Side-chain swaps in a minibinder against an Mth938-like protein

The target is an Mth938-like domain-containing protein from Burkholderiales, and the sequence used here may be a single domain of it.

Target sequence: MKLHAERIEGTNAIARHGKDGVMVNGVQFTSSVVVPWTGLVTLWPVARFADLNTEHFAALAQHEPELILFGSGEKLRFPPASLLRTLIDRRIGFETMDTAAACRTYNVLLSEGRNVVAGLLFEH

Its site runs from a loop bearing L76 and F78, through a helix spanning A81 to D89 and a turn at R91, to the strand from G93 to M97 and a helix carrying R104, V108 and E112. The binder has 65 residues and three helices. Every structure and binding outcome described here is computed, and none has been measured. Each round alters the running best, initially the starting design, and is compared with it.

Starting design: MSKSKLEKLEKKHKEHIEAKKRYIREQIEKFESGAPDALTPEEVAELAEAIRGDGFFYYFLAQLQ

Computed backbone of the complex, before any changes:
Amino acid sequence: MKLHAERIEGTNAIARHGKDGVMVNGVQFTSSVVVPWTGLVTLWPVARFADLNTEHFAALAQHEPELILFGSGEKLRFPPASLLRTLIDRRIGFETMDTAAACRTYNVLLSEGRNVVAGLLFEH
Amino acid sequence: MSKSKLEKLEKKHKEHIEAKKRYIREQIEKFESGAPDALTPEEVAELAEAIRGDGFFYYFLAQLQ
Repeated sequence: MKLHAERIEGTNAIARHGKDGVMVNGVQFTSSVVVPWTGLVTLWPVARFADLNTEHFAALAQHEPELILFGSGEKLRFPPASLLRTLIDRRIGFETMDTAAACRTYNVLLSEGRNVVAGLLFEH
Repeated sequence: MSKSKLEKLEKKHKEHIEAKKRYIREQIEKFESGAPDALTPEEVAELAEAIRGDGFFYYFLAQLQ
């Protein structure tokens, strides 16, 4: 019998990150991605900050997290606040930071047992 | 942790706090100017609460890594 822990049971840790993307559960993602603390990691169908819309943030909120981390790309950018009404109405916490910082912060929150969803923007 | 790294983290912390304050101030100004889709003052208060969380603490821990 061989014991090998490739990920924390039932959670999605970010194993690697760089300007080209992230690796989660042995899978490399090179475009924008949604990483919930548990469940499926999915593509986030947005490639530019200016193209963010309400549905992009609603997709994060549907996981019912306690906190949404928004990785806004290579630099800190706050989205237009009107796009955040769903999370405001549901009283979901929101943090924005550059994408690299979001990946690292996500892993810390995950290790603390927090129900966190990261929306990670990659602009190629 | 080196003194230079700690100073850099403190600077980023101040910048993040000021960015949050500016973001909230901008929402108030949008409402007062009558901008379409502006958040109401009640919604701005809820936004301020949503972004006040403990995010910097976890950001700080991540940088000590």

Round 1, E43→D + Y59→Q, is predicted to destabilize the complex. In the binder's second helix, D43 keeps the salt bridge to target R85 but no longer packs against it. In the third helix, Q59 gives up the tyrosine's contacts with target M97 and A101. Both side chains are smaller, so lost packing is a plausible cause, and the swaps are dropped.

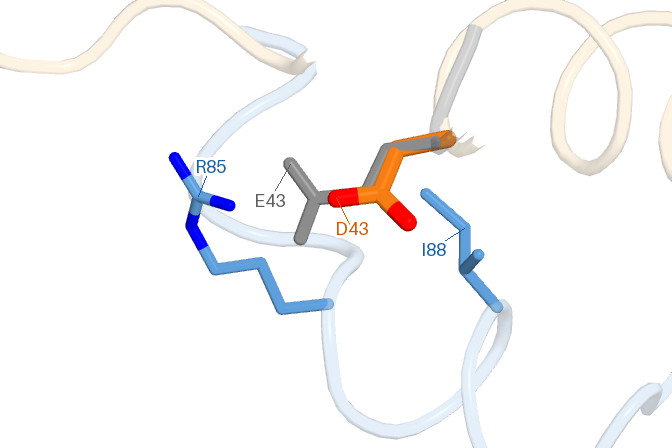
E43→D near target R85 and I88, with the old side chain gray, the new one orange and target residues blue. The close-ups each come from a single predicted structure, whose polar contacts are dashed; only those that persist from model to model count as bonds in the text.

Round 2 makes L39→F + L47→F + Q63→L, and the variant is predicted to bind much more weakly. Loop residue F39 extends its contacts to target R85 and I88, F47 adds target A81 and L84, and residue 63 still only grazes target R104. However, binder A38 loses its backbone hydrogen bond to R85, and binder E43 stops packing there. The rings may crowd this helix face. The starting design stays.

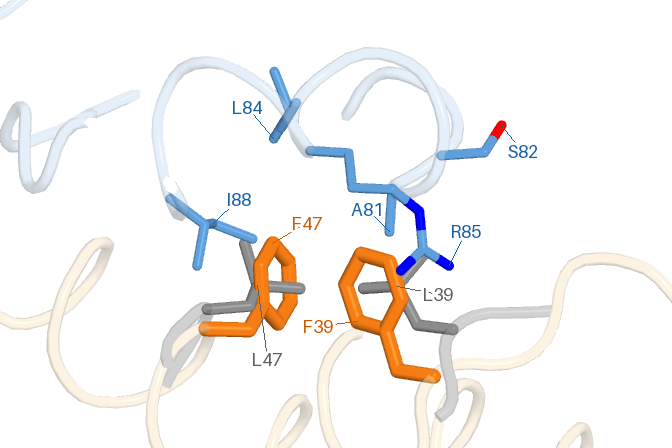
L39→F + L47→F beside target A81, S82, L84, R85 and I88.

In round 3, D37→E + L47→F is predicted to destabilize the complex strongly and is discarded. Binder residue 37 trades packing on target S82 for a backbone hydrogen bond to R85, while F47 again reaches A81 and L84 as well as I88. The contacts show no obvious defect. F47 is common to both large setbacks, which suggests that leucine fits better, although the swap is never tested alone.

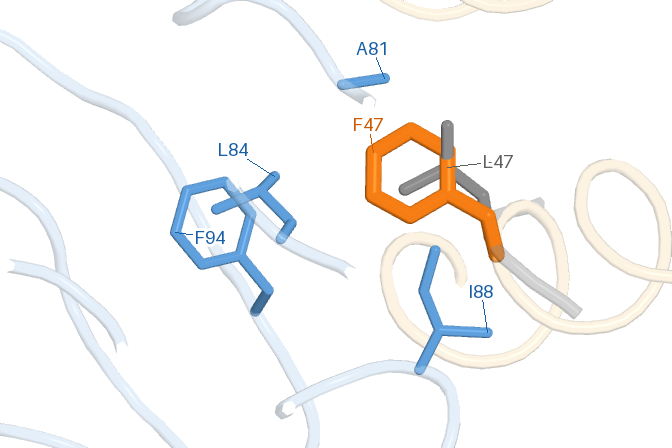
L47→F among target A81, L84, I88 and F94.

Round 4, A62→E + Q65→N, leaves predicted binding about the same and is not kept. E62 loses the alanine's packing on target R104 and forms no salt bridge in exchange. The binder's terminal residue makes no lasting contact in either form.

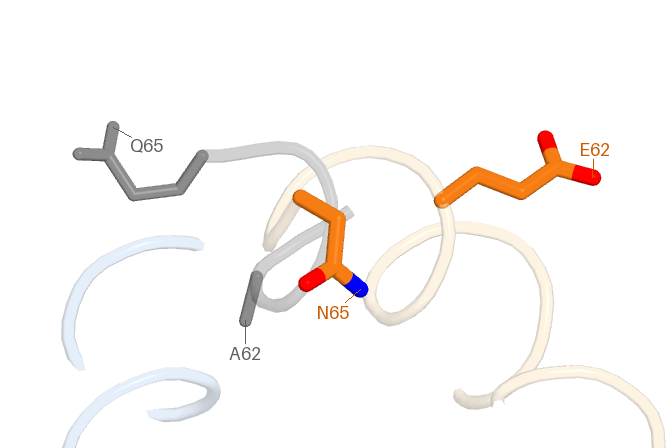
A62→E + Q65→N, with the old binder laid onto the new pose and no target residue near enough to draw.

With L39→Q + E46→D + Q65→L, round 5 is predicted to bind far more weakly and is set aside. The variant cannot be placed reliably on the target, so its contacts are unknown. Binder L39 had rested on target A81 and S82, and E46 on I88. A polar residue at the first position and a shorter one at the second could each weaken that packing.

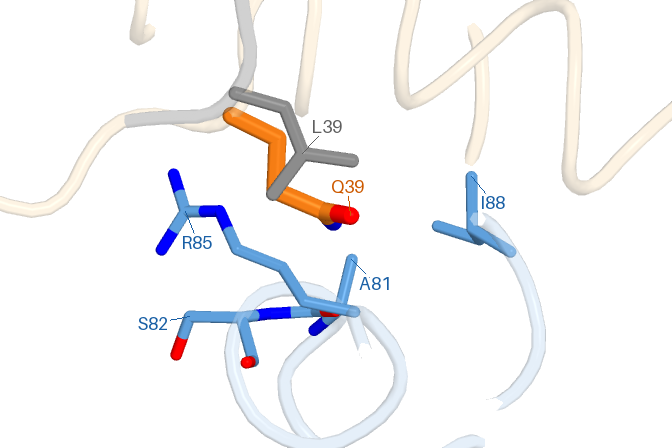
L39→Q, with the variant laid onto the earlier design's pose beside target A81, S82, R85 and I88.

Round 6 brings E46→K + A50→I + I51→M, which is predicted to stabilize the complex. All sit in the binder's second helix. I50 keeps the alanine's backbone hydrogen bond to target F94 and now packs on L87, I88, R91, I92 and F94. M51 reaches target F78 in addition to F94. K46 removes a negative charge near target D89, though it places a positive one near R91. Fuller hydrophobic packing probably helps, but the credit belongs to the set, which becomes the running best.

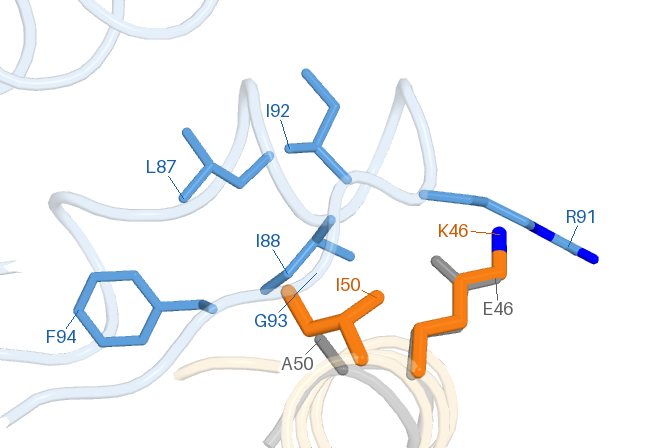
A50→I + E46→K against target L87, I88 and R91 to F94.

For round 7, H16→Y + D54→E, the predicted stability hardly changes. In the binder's first helix, Y16 retains the histidine's packing on target L76 and its hydrogen bond to the T96 backbone, and adds one to E95. The longer E54 forms a salt bridge with target R114. Such polar contacts may only repay the cost of shedding water, and neither swap is kept.

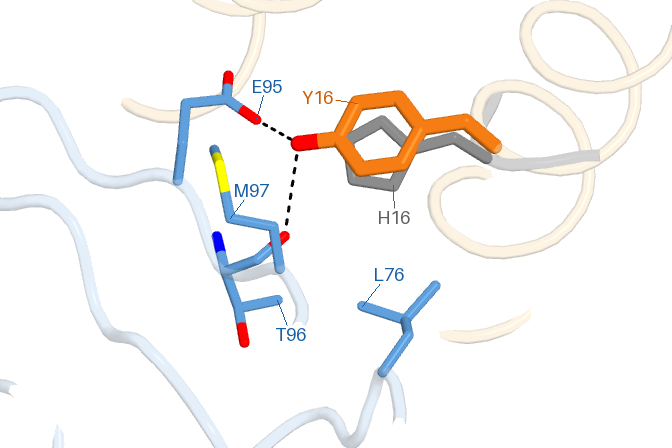
H16→Y near target L76, E95, T96 and M97.

I50→L + Q63→Y, in round 8, is likewise predicted to bind about as well as the running best, which stands. L50 keeps the backbone bond to target F94 and picks up G93, but stops packing on L87 and F94. Y63 settles on target A101. Position 50 seems to accept another aliphatic side chain of the same size.

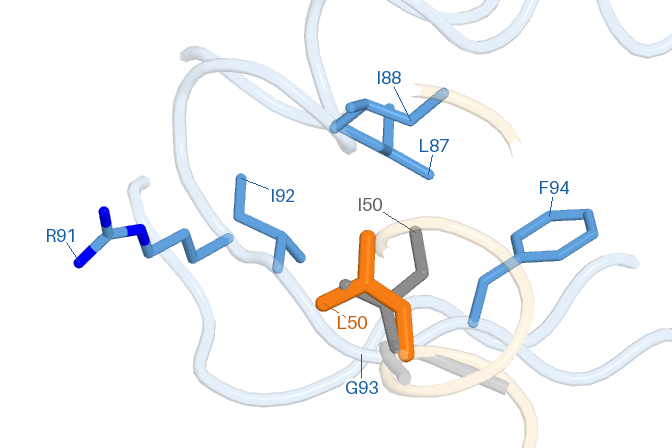
I50→L beside target L87, I88 and R91 to F94.

Round 9 combines H16→Y + A35→E + G53→R, with no clear effect on predicted binding. Y16 again adds a hydrogen bond to target E95, whereas neither E35, in the binder's loop, nor R53, in its second helix, holds a contact with the target. None is carried forward.

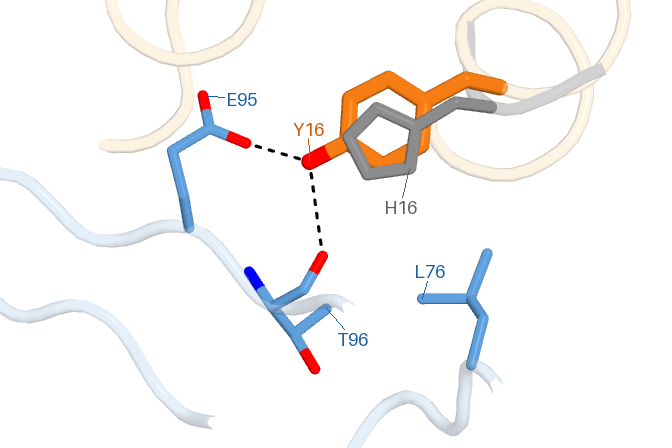
H16→Y alongside target L76, E95 and T96.

In round 10, K20→H + G53→R is predicted to bind more tightly and becomes the running best. H20 gives up the lysine's salt bridge to target E95, but packs on it, stays on F78 and hydrogen-bonds to the T96 backbone. Binder H16 shifts from L76 and T96 toward E95 and M97. R53 now donates hydrogen bonds to the backbone of target E66 and R91. Since it found no partner in round 9, its usefulness may depend on the changes around H20.

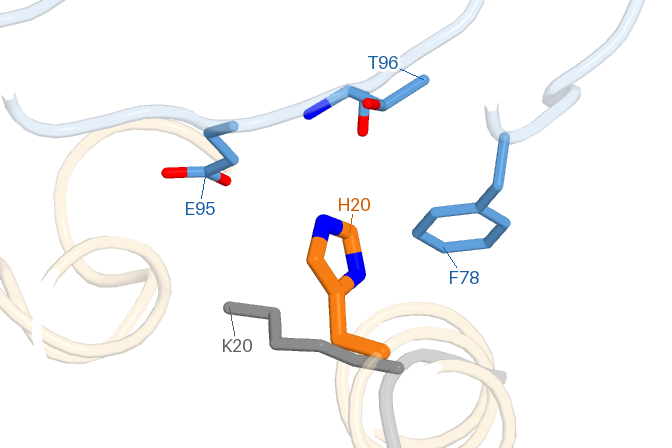
K20→H next to target F78, E95 and T96.

Round 11, H16→Y + K46→I, is predicted to stabilize the complex further, and both swaps are kept. Y16 holds the histidine's contacts with target E95 and M97 and regains the bond to the T96 backbone. I46 packs on target I88 and R91 as the lysine did, without a positive charge beside the arginine. Relief of that repulsion is a reasonable explanation, given that earlier variants with Y16 were neutral, but the tyrosine may also matter more beside H20.

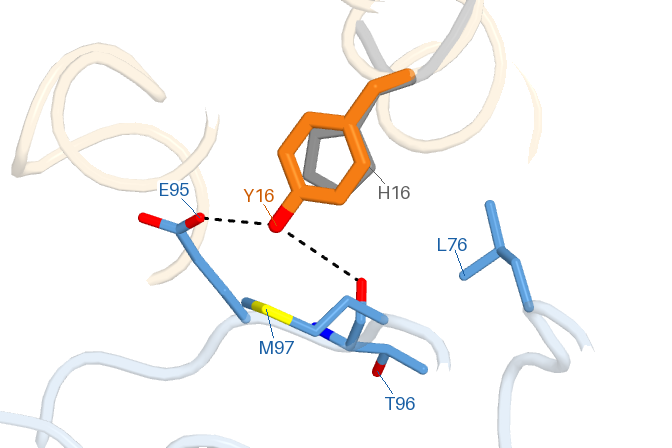
H16→Y with target L76, E95, T96 and M97.

Round 12 makes Y16→H + H20→T + R53→G, and the variant is predicted to bind more weakly. H16 returns to target L76, keeping the T96 bond but leaving E95 and M97. T20 still touches target F78 but makes no bond to T96, and glycine cannot replace the arginine's bond to the R91 backbone. A looser hold along the target's strand is the likely cost, and the running best is retained.

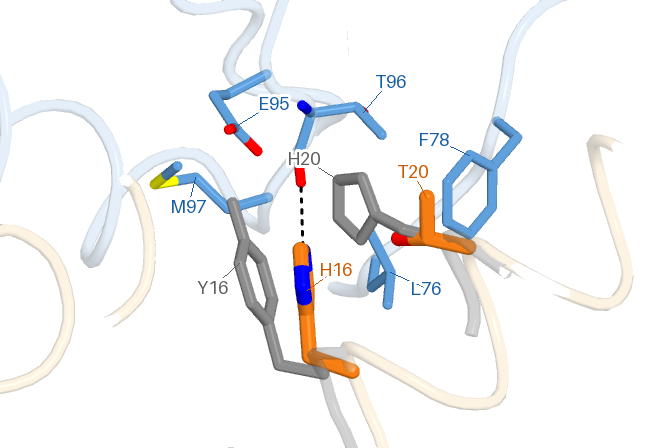
Y16→H + H20→T near target L76, F78, E95, T96 and M97.

H20→Q + I50→W + Y58→N, in round 13, is predicted to destabilize the complex severely and is dropped. Q20 loses the bond to the target's T96 backbone. W50 covers a wider patch but loses the backbone bond to target F94, perhaps because its bulk holds the chains apart. In the binder's third helix, N58 leaves target V108 and E112 for E95 and T105, keeping only L109 of the tyrosine's partners.

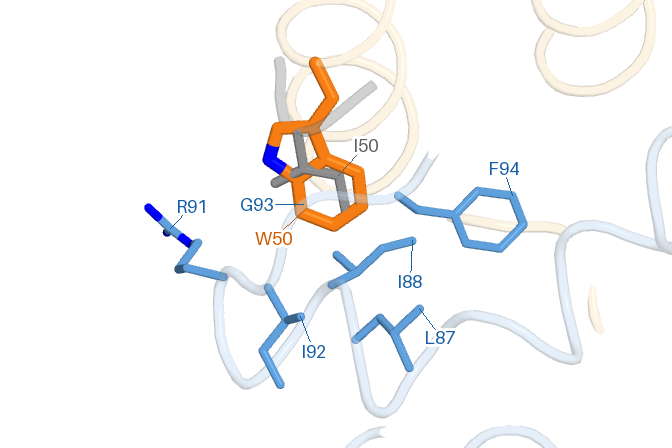
I50→W against target L87, I88 and R91 to F94.

Round 14, I46→K + I50→V, is predicted to bind far more weakly and is not adopted. K46 packs on target I88 but not R91, and the shorter V50 no longer reaches L87 or I88. Binder Y16 and H20 also both lose their bonds to the T96 backbone, suggesting that poorer filling here unsettles the first helix too.

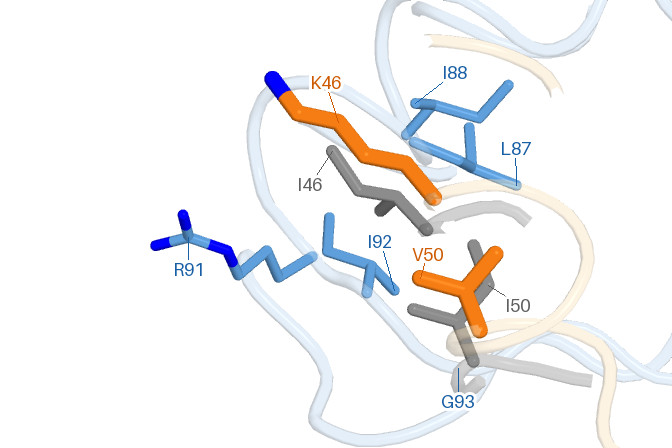
I50→V + I46→K beside target L87, I88, R91, I92 and G93.

In round 15, H20→T + F56→S + Y59→Q is predicted to destabilize the complex, so the running best stays. T20 again lacks the bond to target T96, and Q59 touches M97 but not A101. Loop residue S56 gains a backbone hydrogen bond to target E95, which apparently does not compensate.

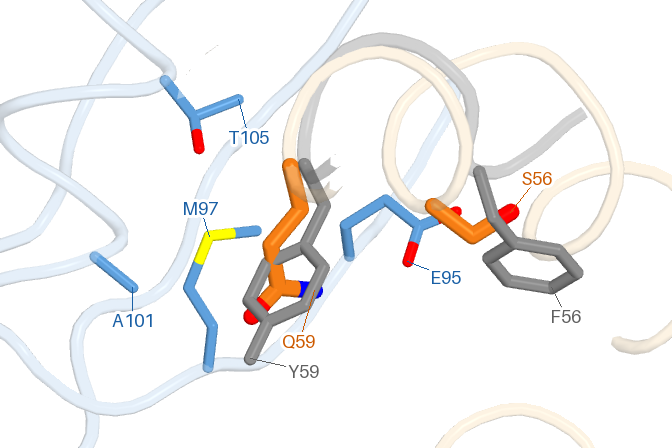
Y59→Q + F56→S near target E95, M97, A101 and T105.

With Y16→A + I46→W + Q63→A, round 16 is predicted to bind much more weakly and is discarded. A16 loses all the tyrosine's contacts along the target's strand, W46 keeps target R91 but leaves I88, and A63 cannot make the glutamine's hydrogen bond to target R104. Any of these losses could contribute.

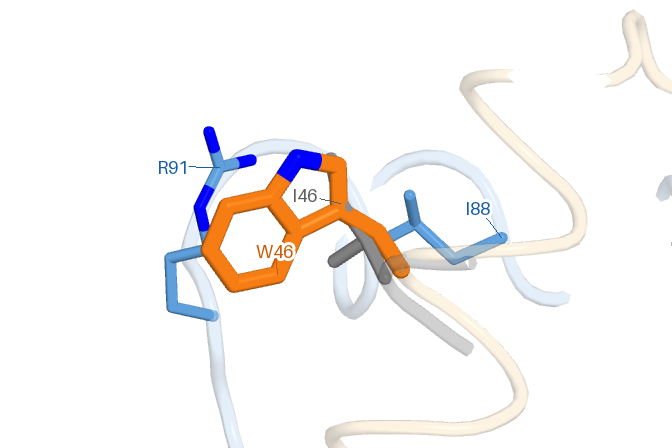
I46→W beside target I88 and R91.

The overall best is the round 11 design, which carries H16→Y + K20→H + E46→I + A50→I + I51→M + G53→R. Its modelled interface is confident, and it is predicted to bind far more tightly than the start.

Final design: MSKSKLEKLEKKHKEYIEAHKRYIREQIEKFESGAPDALTPEEVAILAEIMRRDGFFYYFLAQLQ

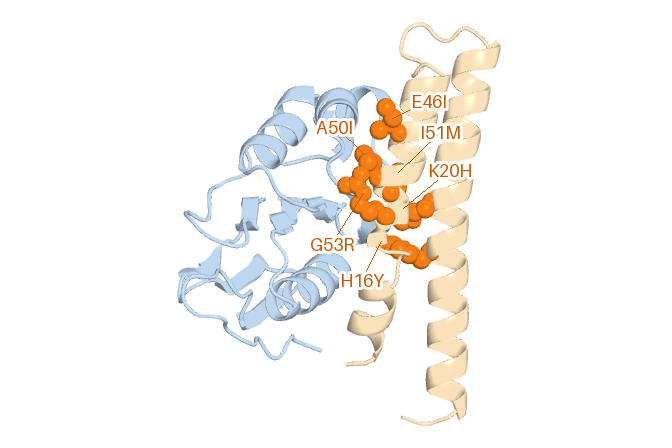
The whole final complex, with the target pale blue, the binder pale orange and side chains that differ from the start as orange spheres.

Against this target, the predictions favor medium-sized aliphatic side chains over the patch formed by L87, I88, R91 and I92: isoleucine at binder position 46, isoleucine or leucine at 50, and leucine at 39 and 47, with M51 spanning target F78 and F94. Along the target's strand they favor hydrogen-bonding rings, Y16 and H20, that reach the T96 backbone, and a main-chain bond from binder residue 50 to F94. Binder R53 bonds to the R91 backbone, E43 pairs with R85, and Y58 and Y59 cover the surface from M97 to E112.

Most swaps come in groups, so the cautions are inferences. The predictions disfavor large aromatics at binder positions 39, 46, 47 and 50, valine at 50, a positive charge at 46, and smaller or less suitable replacements for the rings at 16, 20, 58 and 59. Added contacts alone do not guarantee tighter predicted binding.